The target is a sulfur carrier protein from Actinomycetota.

Target sequence: MLEVVLNGEVVTIEAPTSISKLVDELKAPTNGVAVAVNREIVPRSKWDTFFLSDQDAIEVVTIFQGG

Starting nanobody, numbered sequentially along the chain: QVQLVESGGGLVQAGGSLRLSCAASGRTSSIIIMGWFRQAPGKEREIVGAIIIVDGFTYYADSVRGRVTISRDYAQNTVYLQMNSLKPEDTAVYYCAANDNLSGNFSAGSRGLLYWGQGTQVTVSS

Structure prediction before any mutation:
Amino acid sequence: MLEVVLNGEVVTIEAPTSISKLVDELKAPTNGVAVAVNREIVPRSKWDTFFLSDQDAIEVVTIFQGG
Amino acid sequence: QVQLVESGGGLVQAGGSLRLSCAASGRTSSIIIMGWFRQAPGKEREIVGAIIIVDGFTYYADSVRGRVTISRDYAQNTVYLQMNSLKPEDTAVYYCAANDNLSGNFSAGSRGLLYWGQGTQVTVSS
């Protein structure tokens, strides 16, 4: 299990977890989502191979019409 | 810490085209999403569309889908809004907006800390 800071809140996630797996578990839209890890934006093309580490700070930002 | 300056607004006949520009300056390395909102007289500000800066993914509101294109100049921290087939109902003040690592929903417009430009008027005559 990893402890990470997701959008300012500490959460526990399984190890290993890729950014793709995290986004899927958040049920975030498949499009219009940007992810930064430790203040570096990770392009969508890298999400399947970028694995999170303990204490990573993760920011998930969406472009999303509606509520 | 981020300044946004819109340009390119003006008067155009229905069916015409117009390109708006938004130049960002200041601490631009923290910008994740840039986009465009518009506000017609007596109406609430609404999203037109947005782009994720790092990968170029674009989103468009249903009211403009197929008629607008957002693009970026990745070297200049500038985004563009190309508007085609303009209608009188597109008449509004168009605002550029950007966020800077805030979690949340960009399309909500004011939920997080967004930076805003002053706006540029677009008027579409019949």
């Amino acid at each position: 299990m990893l402890e990470v800071v997701l959008n300012g809140e500490v959460v526990t996630i399984e190890a290993p977890t890729s950014i793709s797996k995290l986004v899927d578990e958040l049920k975030a839209p498949t499009n219009g989502v940007a992810v930064a890890v430790n203040r570096e934006i990770v392009p969508r093309s890298k999400w399947d191979t970028f694995f999170l580490s303990d204490q990573d700070a993760i920011e998930v930002v969406t472009i999303f019409q509606g509520g | 810490q981020v300044q946004l300056v819109e340009s390119g607004g003006g008067l155009v006949q229905a069916g015409g085209s117009l390109r708006l520009s938004c130049a960002a300056s200041g601490r631009t390395s923290s910008i994740i999403i840039m986009g465009w909102f518009r506000q017609a007289p007596g109406k609430e500000r609404e999203i037109v569309g947005a782009i994720i800066i790092v990968d170029g993914f674009t989103y468009y509101a249903d009211s403009v889908r197929g008629r607008v294109t957002i693009s970026r100049d990745y070297a200049q921290n500038t985004v563009y809004l190309q508007m085609n087939s303009l209608k009188p109902e597109d008449t509004a003040v168009y605002y550029c907006a950007a966020n800077d690592n805030l979690s949340g929903n960009f399309s909500a417009g004011s939920r997080g800390l967004l930076y805003w430009g002053q706006g540029t008027q677009v008027t579409v005559s019949s």

All structures and binding effects described here are computed estimates, and only experiments could confirm them.

Provided p.Ile51Pro + p.Ile52Val + p.Phe57Val + p.Leu102Met is present, the binder's hold on the target is predicted to loosen. The swaps trim side chains in CDR2, add a backbone-restricting proline and place a flexible methionine in CDR3. Neither the start nor the mutant has a reliable placement on the target, so contacts cannot explain the loss.

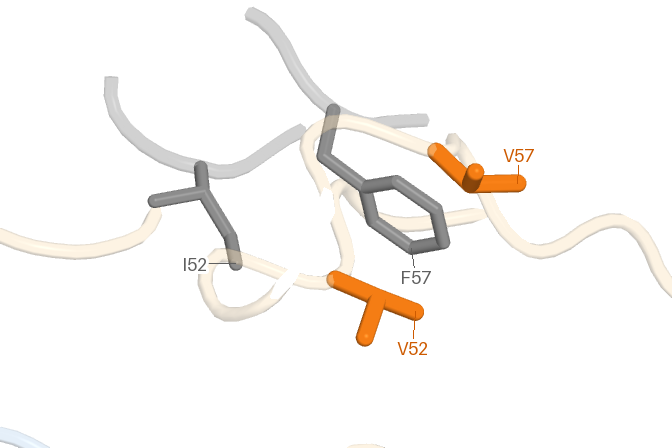
The p.Ile52Val and p.Phe57Val swaps, with old side chains gray and new ones orange; target residues, blue in the close-ups, are too distant to appear here. Only one of the repeated predictions is pictured each time, with dashes for its possible hydrogen bonds; the text follows the consensus of the predictions, so the two can differ.

The p.Ala50Gly + p.Tyr59Ile + p.Phe106Val mutant is predicted to bind worse than the start. It removes a methyl group and an aromatic ring from CDR2 and another ring from CDR3. Its placement is again unresolved, and the start remains the baseline.

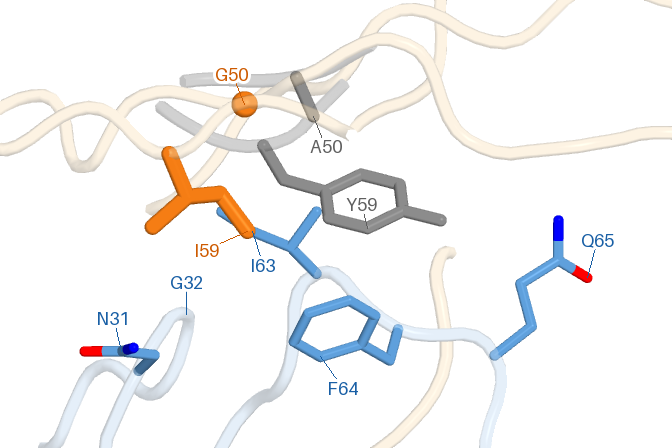
The p.Tyr59Ile and p.Ala50Gly swaps with target Asn31, Gly32, Ile63, Phe64 and Gln65.

Put simply, p.Asn99Met + p.Leu102Pro + p.Gly109Asn makes the binder stick far more tightly in the model, and a well-defined complex emerges. In CDR3, Met99 lies against target Val61, and Pro102 rests on target Ala36, Arg39 and Glu59, while Asn109 makes no lasting contact. Added nonpolar contact and a stiffer loop may both help, though their contributions cannot be separated. This mutant becomes the baseline.

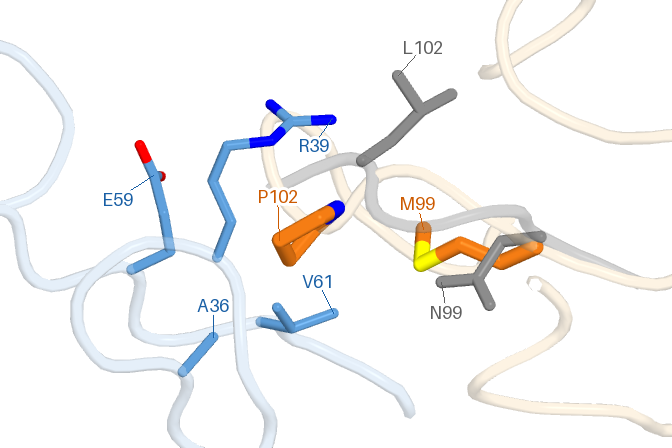
The p.Leu102Pro and p.Asn99Met swaps with target Ala36, Arg39, Glu59 and Val61.

For p.Tyr59Trp + p.Gly104Tyr + p.Asn105Arg, the computed change in binding is a large decrease. In the baseline, binder Tyr59 contacts target Asn31, Gly32, Val33, Ile63 and Phe64 and hydrogen-bonds to Arg44 and the Val33 backbone. In CDR3, Gly104 grazes target Val61, and Asn105 bonds to the target's Thr62 backbone. The mutant has no reliable placement, perhaps because the larger side chains crowd these sites.

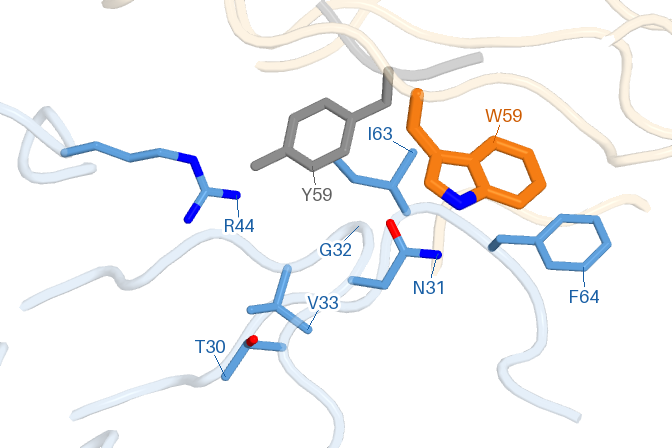
The p.Tyr59Trp swap with target Asn31, Gly32, Val33, Arg44, Ile63 and Phe64.

When p.Ala50Asp + p.Ile52Phe + p.Tyr59Thr enters CDR2, predicted affinity falls sharply and the binder docks differently. Asp50 leaves target Ile63, which alanine had brushed, for Asn31 and the Gly32 backbone. Phe52 meets target Ala34 and Arg44, and Thr59 replaces tyrosine's broad contacts with a hydrogen bond to target Asn31. A charge beside nonpolar Ile63 may disfavor the original arrangement.

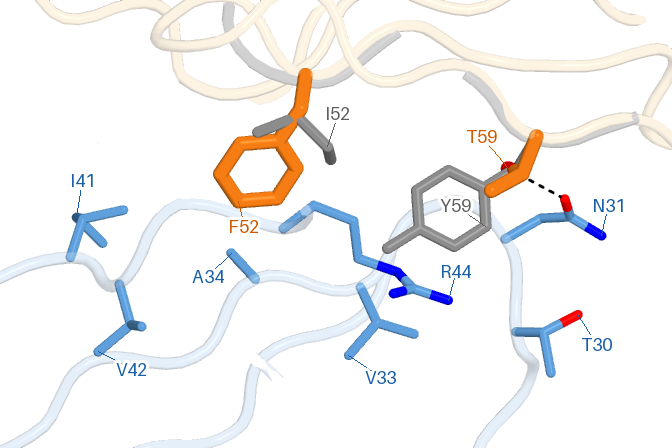
The p.Tyr59Thr and p.Ile52Phe swaps with target Asn31, Val33, Ala34, Ile41 and Arg44.

With p.Ile33Tyr + p.Asp55Asn + p.Asn101Thr + p.Phe106Tyr, the binder is predicted to fall far short of the baseline and loses its defined position. Before the swaps, binder Ile33 in CDR1 lightly contacts target Ala34, Val61 and Ile63. Binder Asp55 bonds to the target's Arg44 backbone, Asn101 bonds to target Arg39, and Phe106 leans on target Ile63. Several modest chemical changes thus appear to be poorly tolerated together.

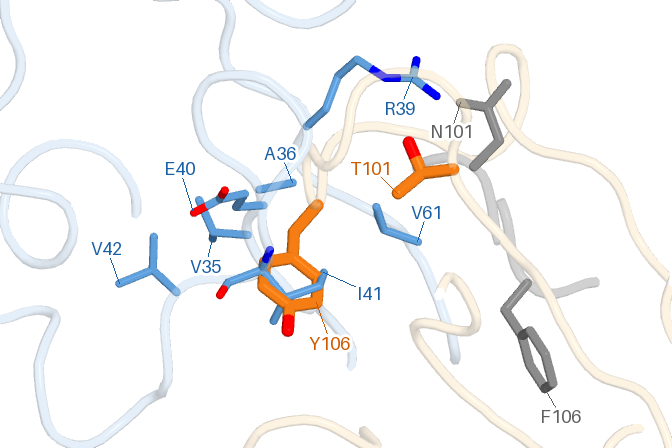
The p.Phe106Tyr and p.Asn101Thr swaps with target Ala36, Arg39, Ile41 and Val61.

Provided p.Val54Trp + p.Asn101Trp + p.Gly104Met is present, the modelled hold loosens greatly, with no dependable docking. Binder Val54 had fitted against target Ile41 and Pro43, where tryptophan may be too large. Trp101 removes the amide that bonded to target Arg39, and Met104 adds bulk where glycine approached target Val61.

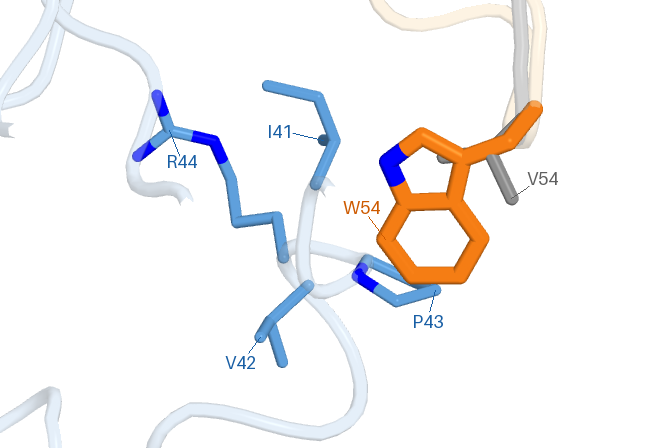
The p.Val54Trp swap with target Ile41, Val42, Pro43 and Arg44.

The p.Ile52Val + p.Phe57Arg + p.Asn105Ser mutant is predicted to bind far worse, and its position is uncertain. Binder Phe57 had rested against target Arg44, so arginine here could bring like charges together. Ser105 may be too short to preserve asparagine's bond to the target's Thr62 backbone. Val52 trims a side chain that only skimmed target Ala34, Ile41 and Ile63.

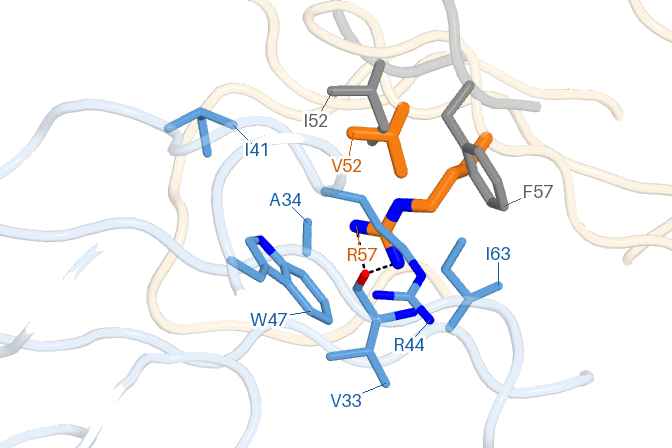
The p.Phe57Arg and p.Ile52Val swaps with target Ala34, Ile41, Arg44 and Ile63.

In short, p.Asp55Tyr + p.Tyr59Phe + p.Phe106Leu leaves the binder sticking much less tightly in the model, without a settled placement. Tyr55 puts a large ring where aspartate met target Pro43 and the Arg44 backbone. Phe59 lacks tyrosine's hydrogen-bonding hydroxyl, and Leu106 removes the ring beside target Ile63. Any of these could contribute.

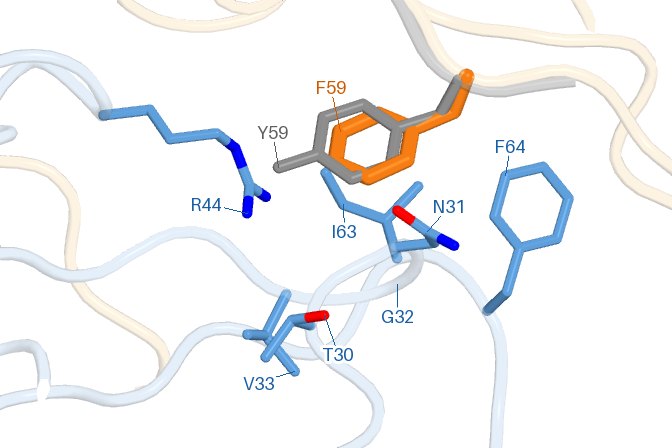
The p.Tyr59Phe swap with target Asn31, Gly32, Val33, Arg44 and Phe64.

For p.Ile33Leu + p.Phe57Leu + p.Tyr59Arg, the computed result is a large drop in binding, with no clear complex. Both CDR2 rings that met target Arg44 are gone, and Arg59 brings a positive charge to the same area. These changes seem likelier causes than the reshaping of binder Ile33, whose contacts were light.

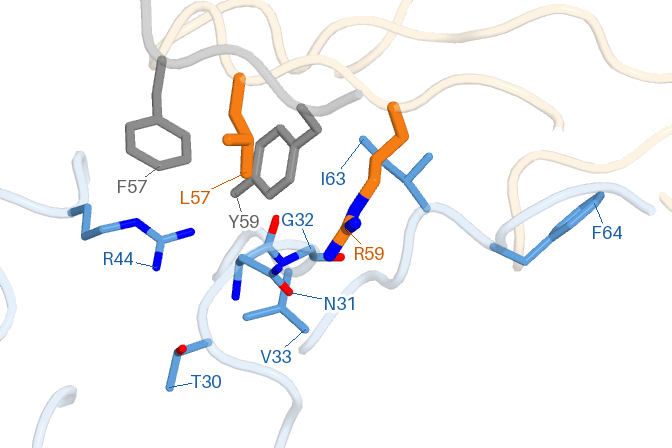
The p.Tyr59Arg and p.Phe57Leu swaps with target Asn31, Arg44, Ile63 and Phe64.

When p.Ile33Val + p.Asp55Ile + p.Tyr59Phe + p.Gly104Phe is introduced, predicted affinity falls steeply and the docking becomes unreliable. Ile55 and Phe59 lack the polar groups suited to bonding around target Arg44. Near target Val61, binder position 33 shrinks while position 104 gains a ring that may not fit.

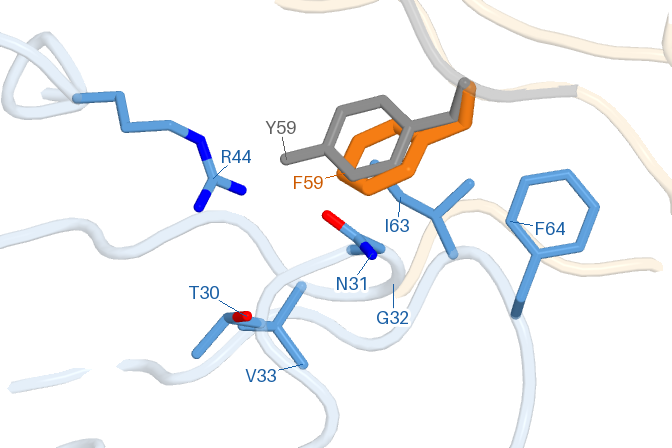
The p.Tyr59Phe swap with target Thr30, Asn31, Val33, Arg44 and Ile63.

With p.Ile52Val + p.Phe57Tyr + p.Tyr59His + p.Asn101Asp, the binder is predicted to outperform the baseline, and these swaps are carried forward. Asp101 turns the hydrogen bond with target Arg39 into a salt bridge. Tyr57 stays against target Arg44 and adds a bond to the Gly32 backbone, while Val52 keeps isoleucine's light contacts.

His59 still touches target Asn31, Gly32 and Ile63 but gives up tyrosine's hydrogen bonds, and binder Asn105 loses its packing against target Thr62. The new polar interactions plausibly outweigh these losses, so tyrosine is not indispensable at position 59.

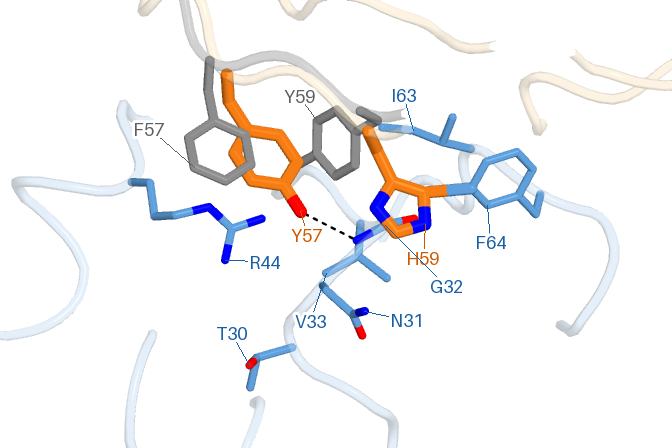
The p.Tyr59His and p.Phe57Tyr swaps with target Asn31, Gly32, Arg44 and Ile63.

Provided p.Ala50Pro + p.Gly56Asp + p.Ala108Pro is present, the predicted hold tightens greatly, and this mutant becomes the baseline. Pro50 contacts target Ile63 as alanine did, and positions 56 and 108 make no steady contact before or after. Elsewhere, binder Tyr57 moves its hydrogen bond from the backbone of target Gly32 to that of Asn31, His59 leaves target Gly32, and Asn105 settles back against target Thr62. Direct contacts explain little of the gain, which may come from more restrained CDR2 and CDR3 backbones.

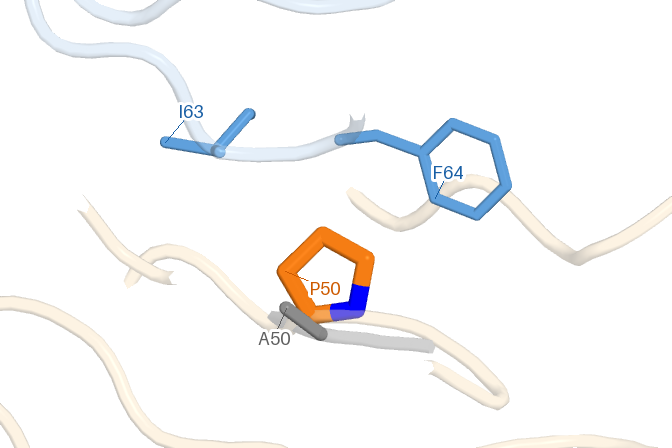
The p.Ala50Pro swap with target Ile63 and Phe64.

The p.Tyr57Val + p.Asp100Tyr + p.Phe106Ala mutant is expected to bind far worse and has no trustworthy placement. Val57 cannot reproduce tyrosine's hydrogen bond and is probably too small to span target Asn31, Arg44 and Ile63. Ala106 removes another ring from target Ile63, and Tyr100 eliminates a negative charge near target Arg39.

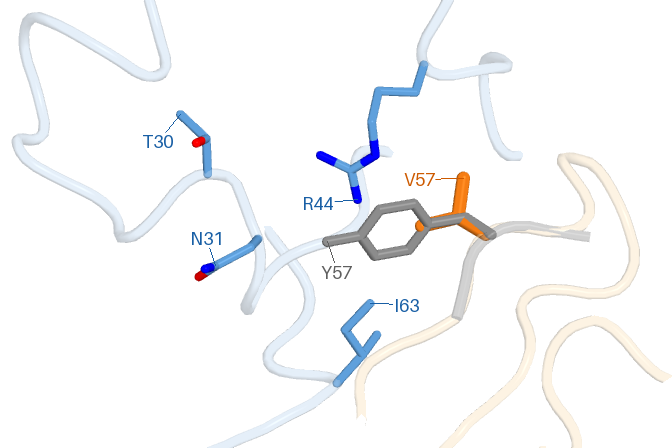
The p.Tyr57Val swap with target Thr30, Asn31, Arg44 and Ile63.

Put simply, p.Ile32Trp + p.Tyr57His + p.Pro102His + p.Ser103Asn makes the modelled binder stick far less tightly. In CDR1, Trp32 extends from target Ile41 onto Ala36 and Arg39, where binder Pro102 had rested, while His102 only grazes Arg39. His57 keeps the bond to target Asn31 but loses Ile63, and Asn103 skims target Glu59 as serine did. Tryptophan's wider reach apparently fails to offset what is lost.

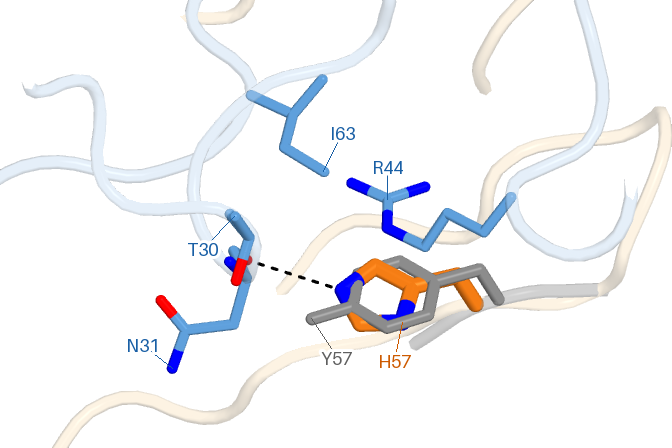
The p.Tyr57His swap with target Thr30, Asn31, Arg44 and Ile63.

For p.Asp55Ile + p.Asp101Asn + p.Gly104His + p.Phe106Leu, the computed change is a large decrease in binding, with the position unresolved. The swaps remove the carboxylates that engaged target Arg39 and the Arg44 backbone, add bulk near target Val61 and take a ring away from target Ile63. Earlier baselines docked with Asn101, so that reversal alone is unlikely to explain the lost placement.

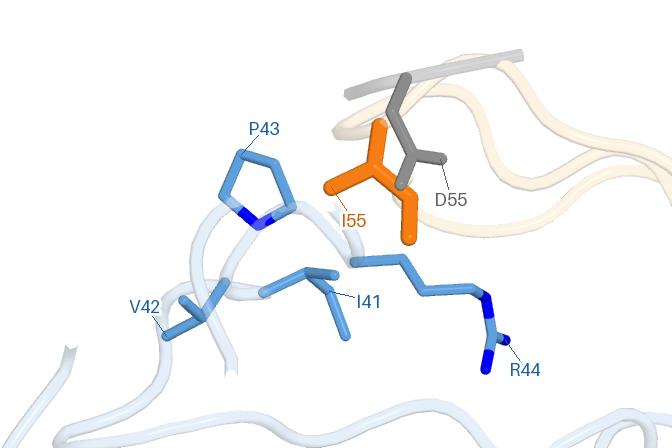
The p.Asp55Ile swap with target Ile41, Val42, Pro43 and Arg44.

The best design is the baseline reached with p.Ala50Pro + p.Gly56Asp + p.Ala108Pro, which also retains Val52, Tyr57, His59, Met99, Asp101, Pro102 and Asn109. It is predicted to bind far better than the start, through a confidently modelled interface.

Final sequence: QVQLVESGGGLVQAGGSLRLSCAASGRTSSIIIMGWFRQAPGKEREIVGPIVIVDDYTHYADSVRGRVTISRDYAQNTVYLQMNSLKPEDTAVYYCAAMDDPSGNFSPNSRGLLYWGQGTQVTVSS

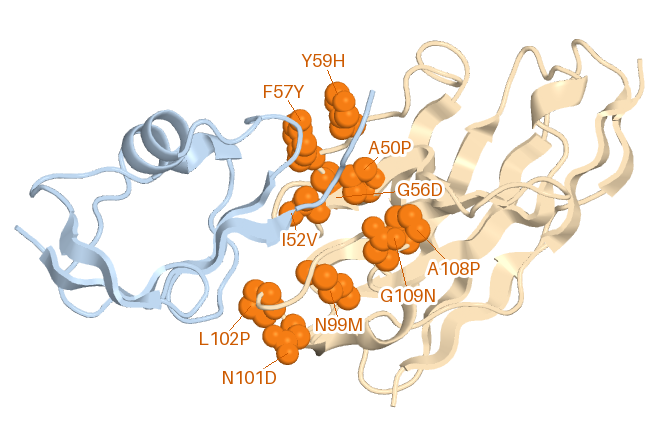
The final complex, with the target pale blue, the binder pale orange and side chains that differ from the start as orange spheres.

The predictions favor a binder that pairs nonpolar contact with well-placed polar groups, although every swap was tested in combination. In CDR3, they favor acidic Asp101 opposite target Arg39 and compact Pro102 over target Ala36, Arg39 and Glu59. Binder Asn105 and the Phe106 backbone hydrogen-bond to target Thr62, with the Phe106 ring against target Ile63.

In CDR2, the preferred arrangement has Asp55 at the target's Arg44 backbone, a polar aromatic Tyr57 across target Asn31, Arg44 and Ile63, and His59 beside target Asn31 and Phe64. Aliphatic binder Ile32 and Val54 cover target Ile41, and Pro50 meets target Ile63. Framework Ile47 and Ala61 contact target Phe64, and framework Asp62 touches target Gly67. Prolines at binder positions 50, 102 and 108 all accompany large predicted gains, possibly by stiffening the loops.

The predictions argue against positive charge facing target Arg44, bulky replacements for binder Val54 or Gly104, loss of the ring at binder positions 57 or 59, and replacement of binder Asp55, Asn105 or Phe106.